# Substitutions in a minibinder against a Bacillota restriction endonuclease

Target, a Bacillota restriction endonuclease or possibly one domain of it: MGNLLLKQGNEFINRAEISELLGGNPQSGITVASKTNAILLFKNAEELYSDYFYPRGSYEFCMYTGIGRNGHQDSLENKMYDLNMAVLSHKKQGKPLLLFEKRKRKYCFVGEYELTETHQNIQPDDEKFLRRVFVFHLKKIADTAELALF

Starting minibinder, 92 residues: GKSTLERIFELAVENRDDPEAIELLRQLLERERRERPANPEARRRARRRNEQGLTEDEIENATENFLANVDWERAGGEGEPPPPRDVPPPPQ

The two are predicted to dock like this:
Amino acid sequence: MGNLLLKQGNEFINRAEISELLGGNPQSGITVASKTNAILLFKNAEELYSDYFYPRGSYEFCMYTGIGRNGHQDSLENKMYDLNMAVLSHKKQGKPLLLFEKRKRKYCFVGEYELTETHQNIQPDDEKFLRRVFVFHLKKIADTAELALF
Amino acid sequence: GKSTLERIFELAVENRDDPEAIELLRQLLERERRERPANPEARRRARRRNEQGLTEDEIENATENFLANVDWERAGGEGEPPPPRDVPPPPQ
């Protein structure tokens, strides 16, 4: 079947274009790609507790907060629990992490990342109640990704 | 009611871009930290879980994580960011 090659800096008009190519939920910040063996991560503009690349001016590392705006992310009752667990176990499951960055009115592929460490922290939810979140430490391991499509 | 530590954290998040506010909140946090070990009632409160299942010690660690990241960002984001202190999991 066909292969898709993603390169750092590839641009996409919107989430629907990415979802058409790779599958997954076009409205989720973390989604399992349904058309290939990958997990898609989307980094947006500022949140209550922002995600960031480091060191300054580099995409080498990313501090990425788990998905779920409300409730403890480590709770089995959290609707987003399985998505966060997918990131946690991505290496064991053989699923690459593919990171996209939202810029102004477009999305850009940044690269393939690998989880190196996970911490827990506390952030406020939409109603300012505090809850536990995952903090994923990601390291960029490739500027390109070659994906076998189903 | 939110505790004093919960209010300090919330205000730090809301005022992250105001250096004078952040410095005041850091001083208030340090005062809370220094005074709790000497006060038996305060020690009991620090170990109680609030309605969200969090203790004051966990909230204090999270506030310190937030403030350390503010410091790192203001220094230009040079080098590695401070690793966050883990918030302990709830007791079994």

The site consists mainly of target strands and their neighbouring loops. Binder F9, L54, I59 and A62 cover a hydrophobic patch formed by target I122 and L130. Binder helix 4 presents F66, N69 and W72 to the target tyrosines Y49, Y52 and Y54, and the proline-rich tail runs alongside target H119 to I122.

All structures and outcomes are computational predictions, not experimental measurements. Each mutant carries one substitution in the best design so far and is compared with that design.

## 1. Binder position 16

R to D at position 16 is predicted to weaken binding to the target greatly. The arginine lies in a loop and has no stable contact with the target, yet the aspartate mutant cannot be placed on the target reliably. The charge reversal may be responsible, but the contacts offer no explanation.

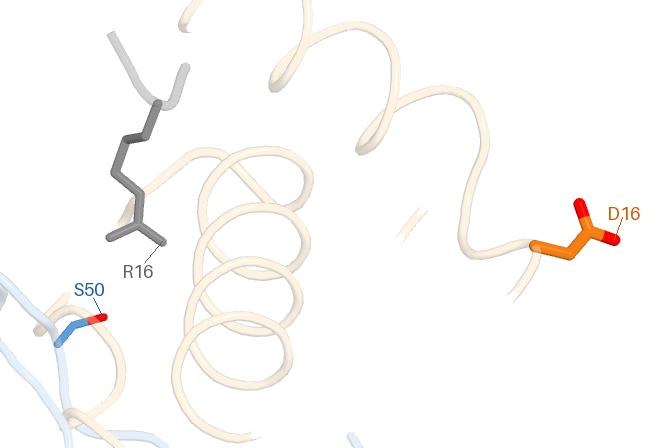
R to D at position 16, overlaid on the earlier pose near target S50, with the old side chain gray, the new one orange and target residues blue. Only one of the repeated predictions is pictured each time, with dashes for its possible hydrogen bonds; a bond that most other predictions lack is treated as absent in the text.

## 2. Binder position 72

With W to F at position 72, predicted engagement of the target wanes. The tryptophan, in helix 4, rests against target Y52 and Y54, whereas the mutant has no clearly defined binding mode. Phenylalanine is also aromatic, but its smaller ring probably covers the tyrosines less well.

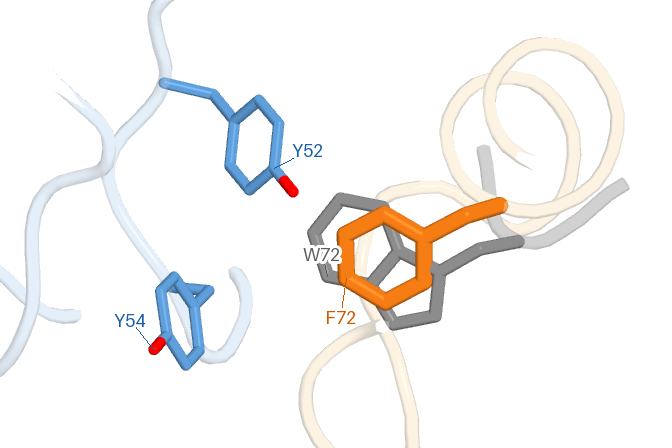
W to F at position 72, with target Y52 and Y54.

## 3. Binder position 10

The mutant with E to I at position 10 is predicted to perform far better than the starting design, and becomes the best design so far. In helix 1, the glutamate only grazes target K128, while isoleucine sits against it, plausibly along the hydrocarbon part of the lysine.

Binder K2 also gains contact with target K128 and a hydrogen bond to its backbone, and binder E6 meets target L130. A better-seated helix appears to outweigh the lost hydrogen bond between binder N65 and target N121.

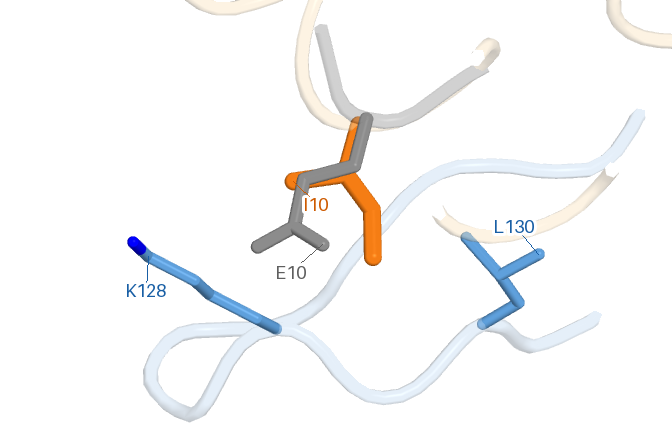
E to I at position 10, with target K128 and L130.

## 4. Binder position 72

With W to V at position 72, the binder is expected to bind less strongly. Valine keeps none of the tryptophan's contact with target Y52 and Y54, and the binder shifts. Binder N69 loses its hydrogen bond to target Y52, and binder P81 leaves both tyrosines. Together with the phenylalanine result, this suggests that the large indole ring anchors the region.

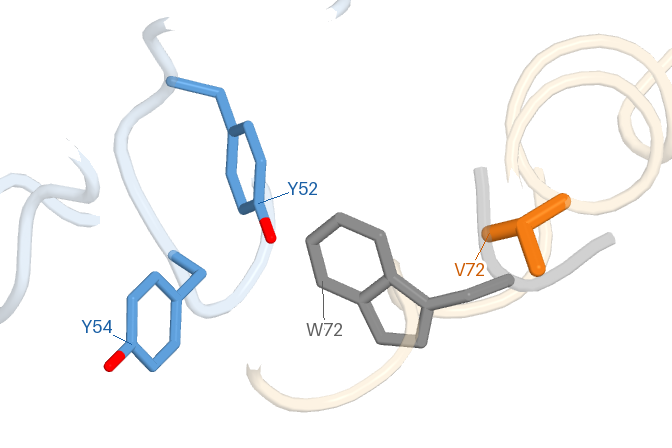
W to V at position 72, with target Y52 and Y54.

## 5. Binder position 40

P to A at position 40 leaves predicted binding essentially unchanged and is not kept. Neither residue at this helix 3 position contacts the target consistently, which may explain the tolerance. Binder P81 loses contact with target M63 at no evident cost.

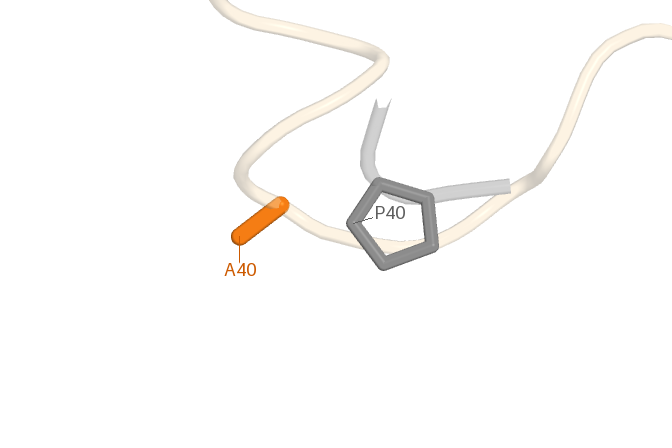
P to A at position 40, with the old binder overlaid on the new pose and no target residue close enough to draw.

## 6. Binder position 53

With G to Y at position 53, modelled engagement of the target falls sharply. Both residues merely brush target R132, so the ring adds little. Binder Q52 loses contact with target F129, and binder K2 loses its hydrogen bond to the target K128 backbone. This binder loop may need a backbone shape that glycine adopts more easily.

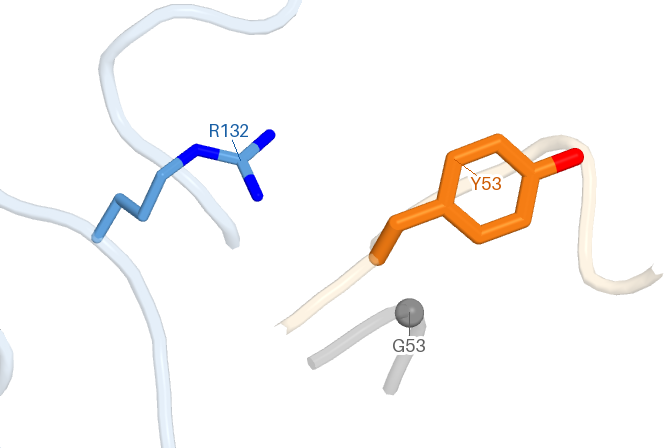
G to Y at position 53, with target R132.

## 7. Binder position 76

The mutant with G to Y at position 76 is predicted to perform far worse than the best design so far. The backbone of this loop glycine forms a hydrogen bond to target R56. With tyrosine, the binder's placement becomes uncertain, possibly because the ring crowds the target or restricts the binder loop.

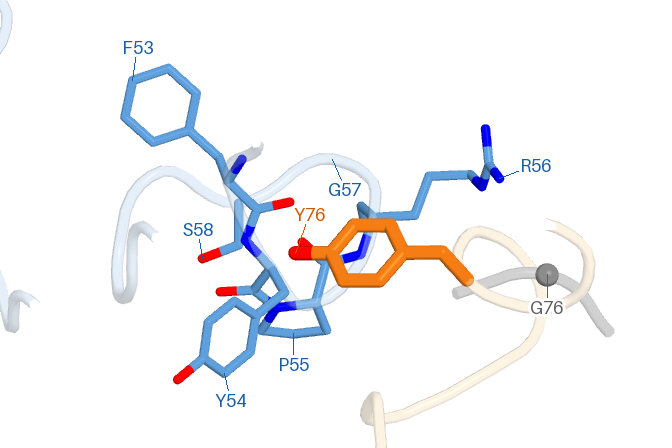
G to Y at position 76, overlaid on the earlier pose beside target F53 to S58.

## 8. Binder position 62

With A to E at position 62, the binder is expected to bind less strongly. The alanine in helix 4 lies against target I122. Glutamate keeps that contact and reaches target N121, while binder I10 picks up target L130. The cost of placing a charge beside the hydrophobic patch probably exceeds the value of the added contact.

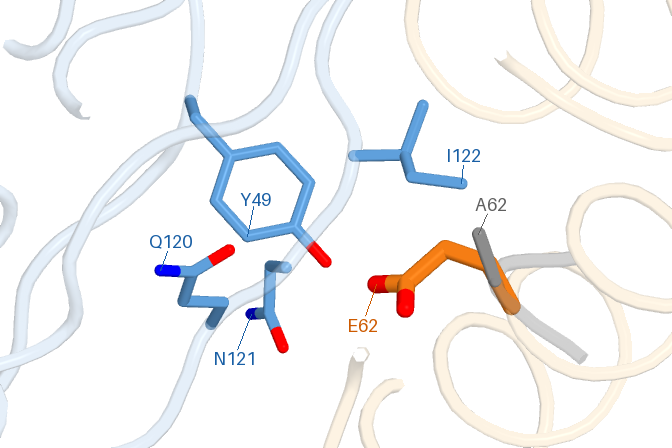
A to E at position 62, with target Y49, Q120, N121 and I122.

## 9. Binder position 10

I to Q at position 10 is predicted to weaken binding. Glutamine replaces isoleucine's packing against target K128 with a hydrogen bond to its backbone, and binder N65 regains its bond to target N121. However, target K128 loses its hydrogen bond and packing with binder K2, and its salt bridge with binder E14. Isoleucine seems to support this network better than either polar residue, and it stays.

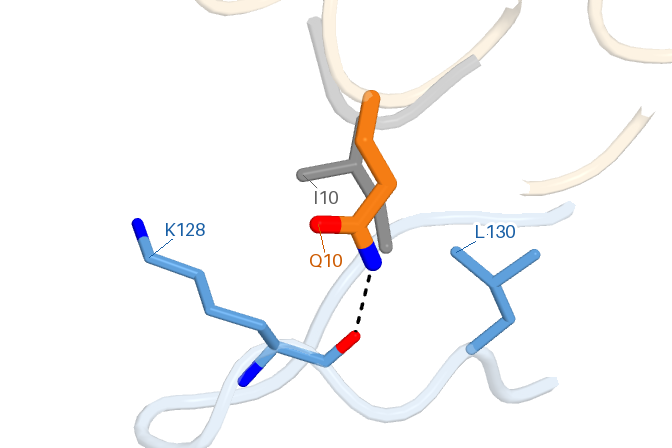
I to Q at position 10, with target K128 and L130.

## 10. Binder position 85

With R to P at position 85, predicted engagement of the target intensifies, and this mutant, which retains I10, becomes the best design so far. The arginine has no lasting target contact, whereas proline rests on target N121. Hydrogen bonds return from binder N65 to target N121, and from binder D86 and the binder V87 backbone to the target Q120 backbone. Proline's rigidity may hold the tail in a shape suited to the target strand.

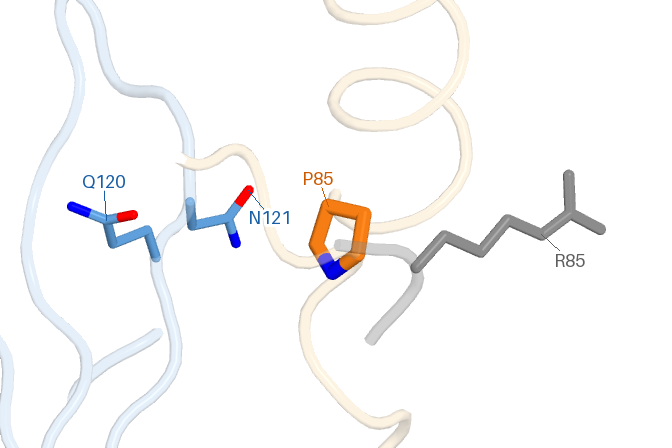
R to P at position 85, with target Q120 and N121.

## 11. Binder position 76

The mutant with G to E at position 76 is computed to perform worse than the best design so far. Glycine here makes only marginal contact with target R56, while glutamate adds packing, a backbone hydrogen bond and a salt bridge with it. Binder V87 also meets target N121.

However, binder R16, V70 and E73 all lose contact with target Y49. Since tyrosine also fares poorly, glycine's flexibility may be what keeps the surrounding segment seated.

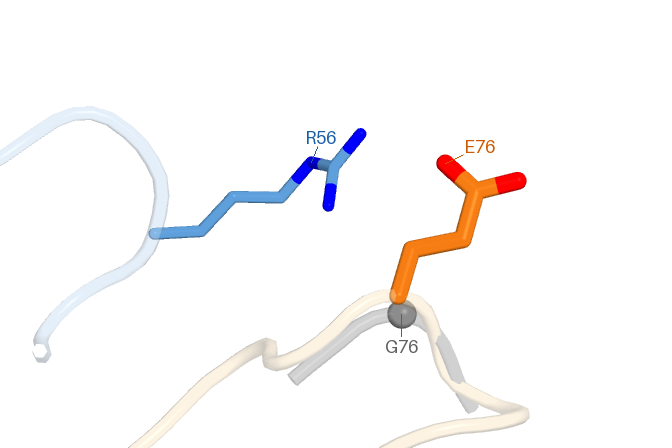
G to E at position 76, with target R56.

## 12. Binder position 83

With P to T at position 83, the binder is expected to bind more strongly, and T83 joins I10 and P85 in the best design so far. The proline has no persistent target contact, but threonine lies against target H119. This added contact is the likeliest source of the gain, although a freer tail backbone may also help.

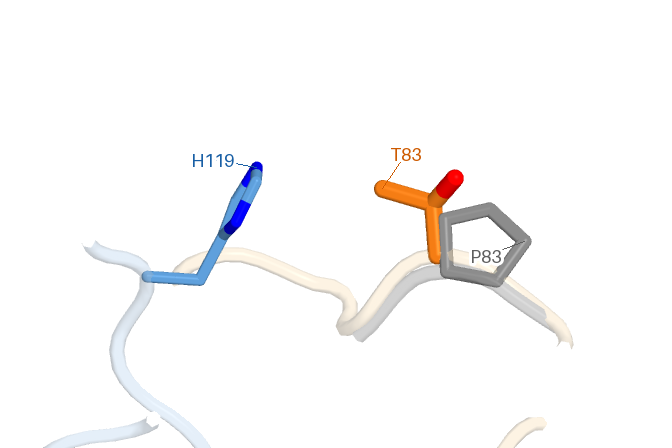
P to T at position 83, with target H119.

## 13. Binder position 86

D to F at position 86 leaves predicted binding about the same and is not carried forward. The aspartate touches target H119 and hydrogen bonds to the target Q120 backbone. Phenylalanine instead lies against target Q123 and P124, and the binder shifts.

Binder I10 and E80 gain contact with target L130 and Y54, respectively, and binder E73 hydrogen bonds to target Y52. Binder N65 and N69 lose their bonds to target N121 and Y52, and binder W72 leaves target Y54. The gains and losses appear to cancel.

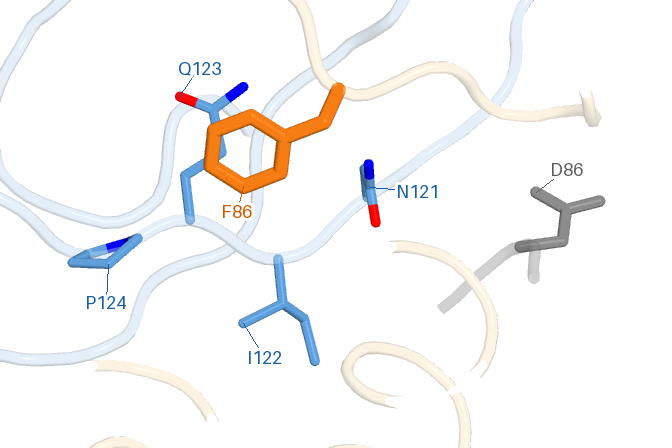
D to F at position 86, with the old binder overlaid on the new pose beside target N121 to P124.

## 14. Binder position 66

With F to M at position 66, modelled engagement of the target wanes. The phenylalanine in helix 4 sits against target Y49, but methionine finds no stable partner, and binder L54 separates from target H72. New contacts from binder F9, I10 and P84 to target Q123, L130 and M63, respectively, do not compensate. A flat ring probably suits the tyrosine better than a flexible chain does.

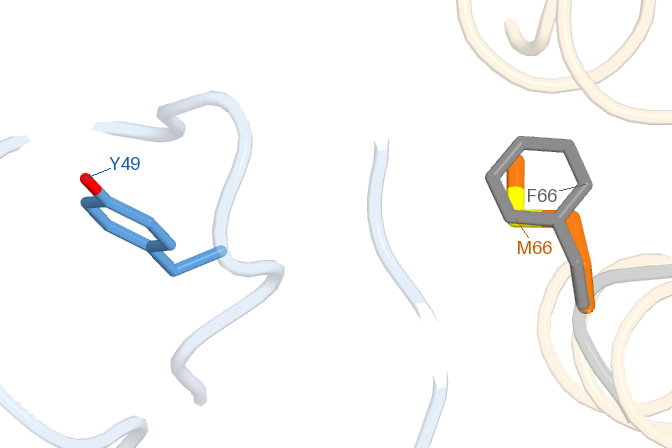
F to M at position 66, with target Y49.

## 15. Binder position 16

The mutant with R to P at position 16 is predicted to perform on par with the best design so far, and is not kept. Arginine contacts target Y49 in this design, as does proline. Binder D17 gains a hydrogen bond to that tyrosine and binder V87 meets target N121, while binder D86 loses its backbone pairing with target Q120. A positive charge thus seems dispensable, so the earlier loss may be specific to aspartate.

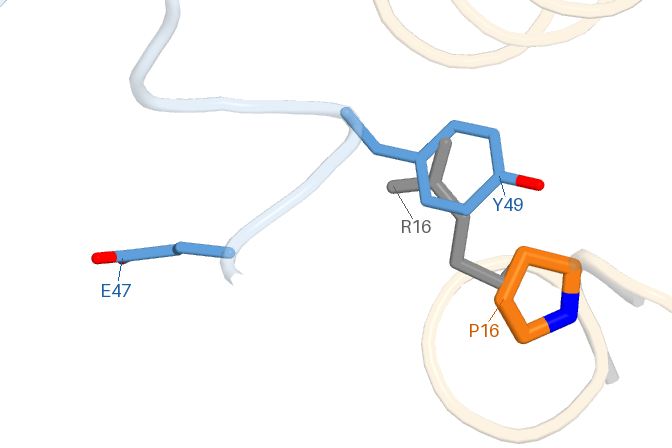
R to P at position 16, with target E47 and Y49.

## 16. Binder position 53

With G to Y at position 53, now alongside T83 and P85, the binder is expected to bind much less strongly. Like glycine, tyrosine scarcely reaches target R132. Binder L54 gains contact with that arginine, and binder D86 trades its backbone pairing with target Q120 for a hydrogen bond to target H119. Binder Q52 again loses target F129, consistent with a disturbed loop in both backgrounds.

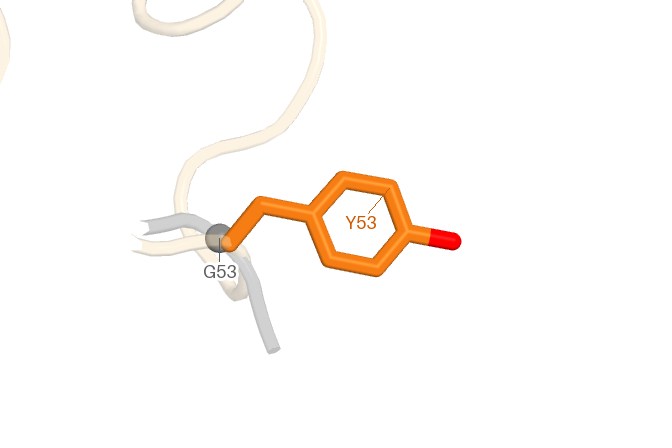
G to Y at position 53, with no target residue close enough to draw.

## 17. Binder position 66

F to W at position 66 leaves predicted binding largely unchanged, so phenylalanine stays. Both rings rest on target Y49, supporting the aromatic preference inferred from methionine. Binder D17 gains a hydrogen bond to target Y49, and binder E73 meets target L48 and bonds through its backbone to target R56. In exchange, binder P81 and P84 leave target M63 and N121, and binder D86 loses its backbone pairing with target Q120.

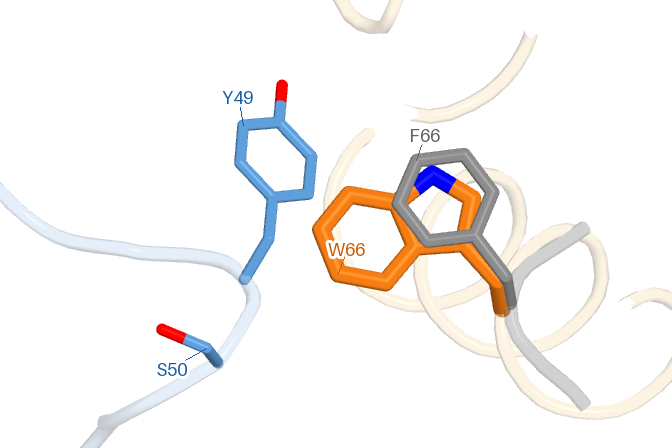
F to W at position 66, with target Y49 and S50.

## 18. Binder position 77

With G to K at position 77, predicted engagement of the target persists almost unchanged, and glycine is retained. Both residues form a backbone-to-backbone hydrogen bond with target R56, an interaction that needs no side chain and may explain the tolerance. Binder D86 loses its backbone pairing with target Q120 without an apparent penalty.

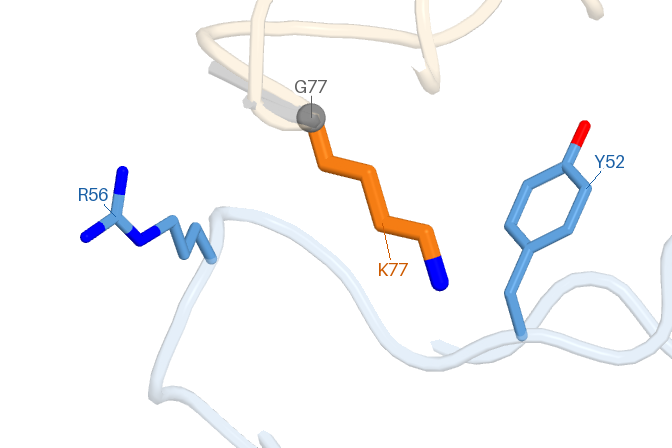
G to K at position 77, with target Y52 and R56.

## Final design and interface requirements

The best design overall is mutant 12, which combines E to I at position 10, P to T at position 83 and R to P at position 85. It is predicted to bind far better than the starting design, and its interface is modelled with confidence.

Final sequence: GKSTLERIFILAVENRDDPEAIELLRQLLERERRERPANPEARRRARRRNEQGLTEDEIENATENFLANVDWERAGGEGEPPTPPDVPPPPQ

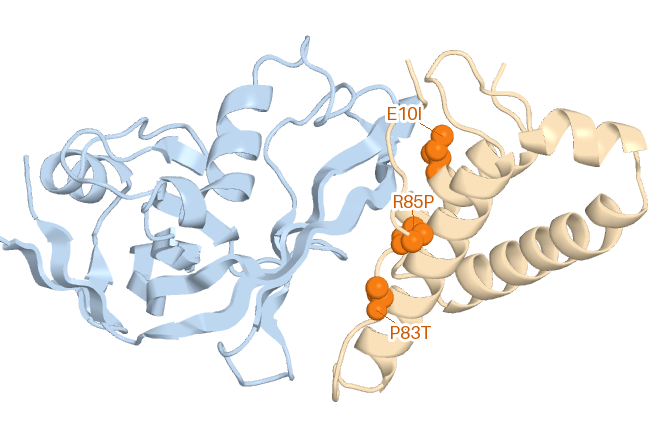
The final complex, with the target pale blue, the binder pale orange and the side chains that differ from the start as orange spheres.

The predictions favor a binder that covers target I122 and L130 with nonpolar residues, here F9, L54, I59 and A62. Beside that patch, target K128 is best served by a hydrophobic residue at binder position 10, accompanied by binder K2 and E14. The target tyrosines favor aromatic partners: tryptophan at binder position 72 for Y52 and Y54, and phenylalanine or tryptophan at position 66 for Y49. In the tail, binder T83 and P85 suit target H119 and N121, with backbone pairing to target Q120.

The predictions disfavor smaller residues at binder position 72, methionine at 66, glutamate or glutamine at 10, and the acidic residues tried at 16 and 62. They also favor keeping the loop glycines at 53 and 76, even where a replacement offers a new salt bridge. An added contact is best judged by what it costs the rest of the interface.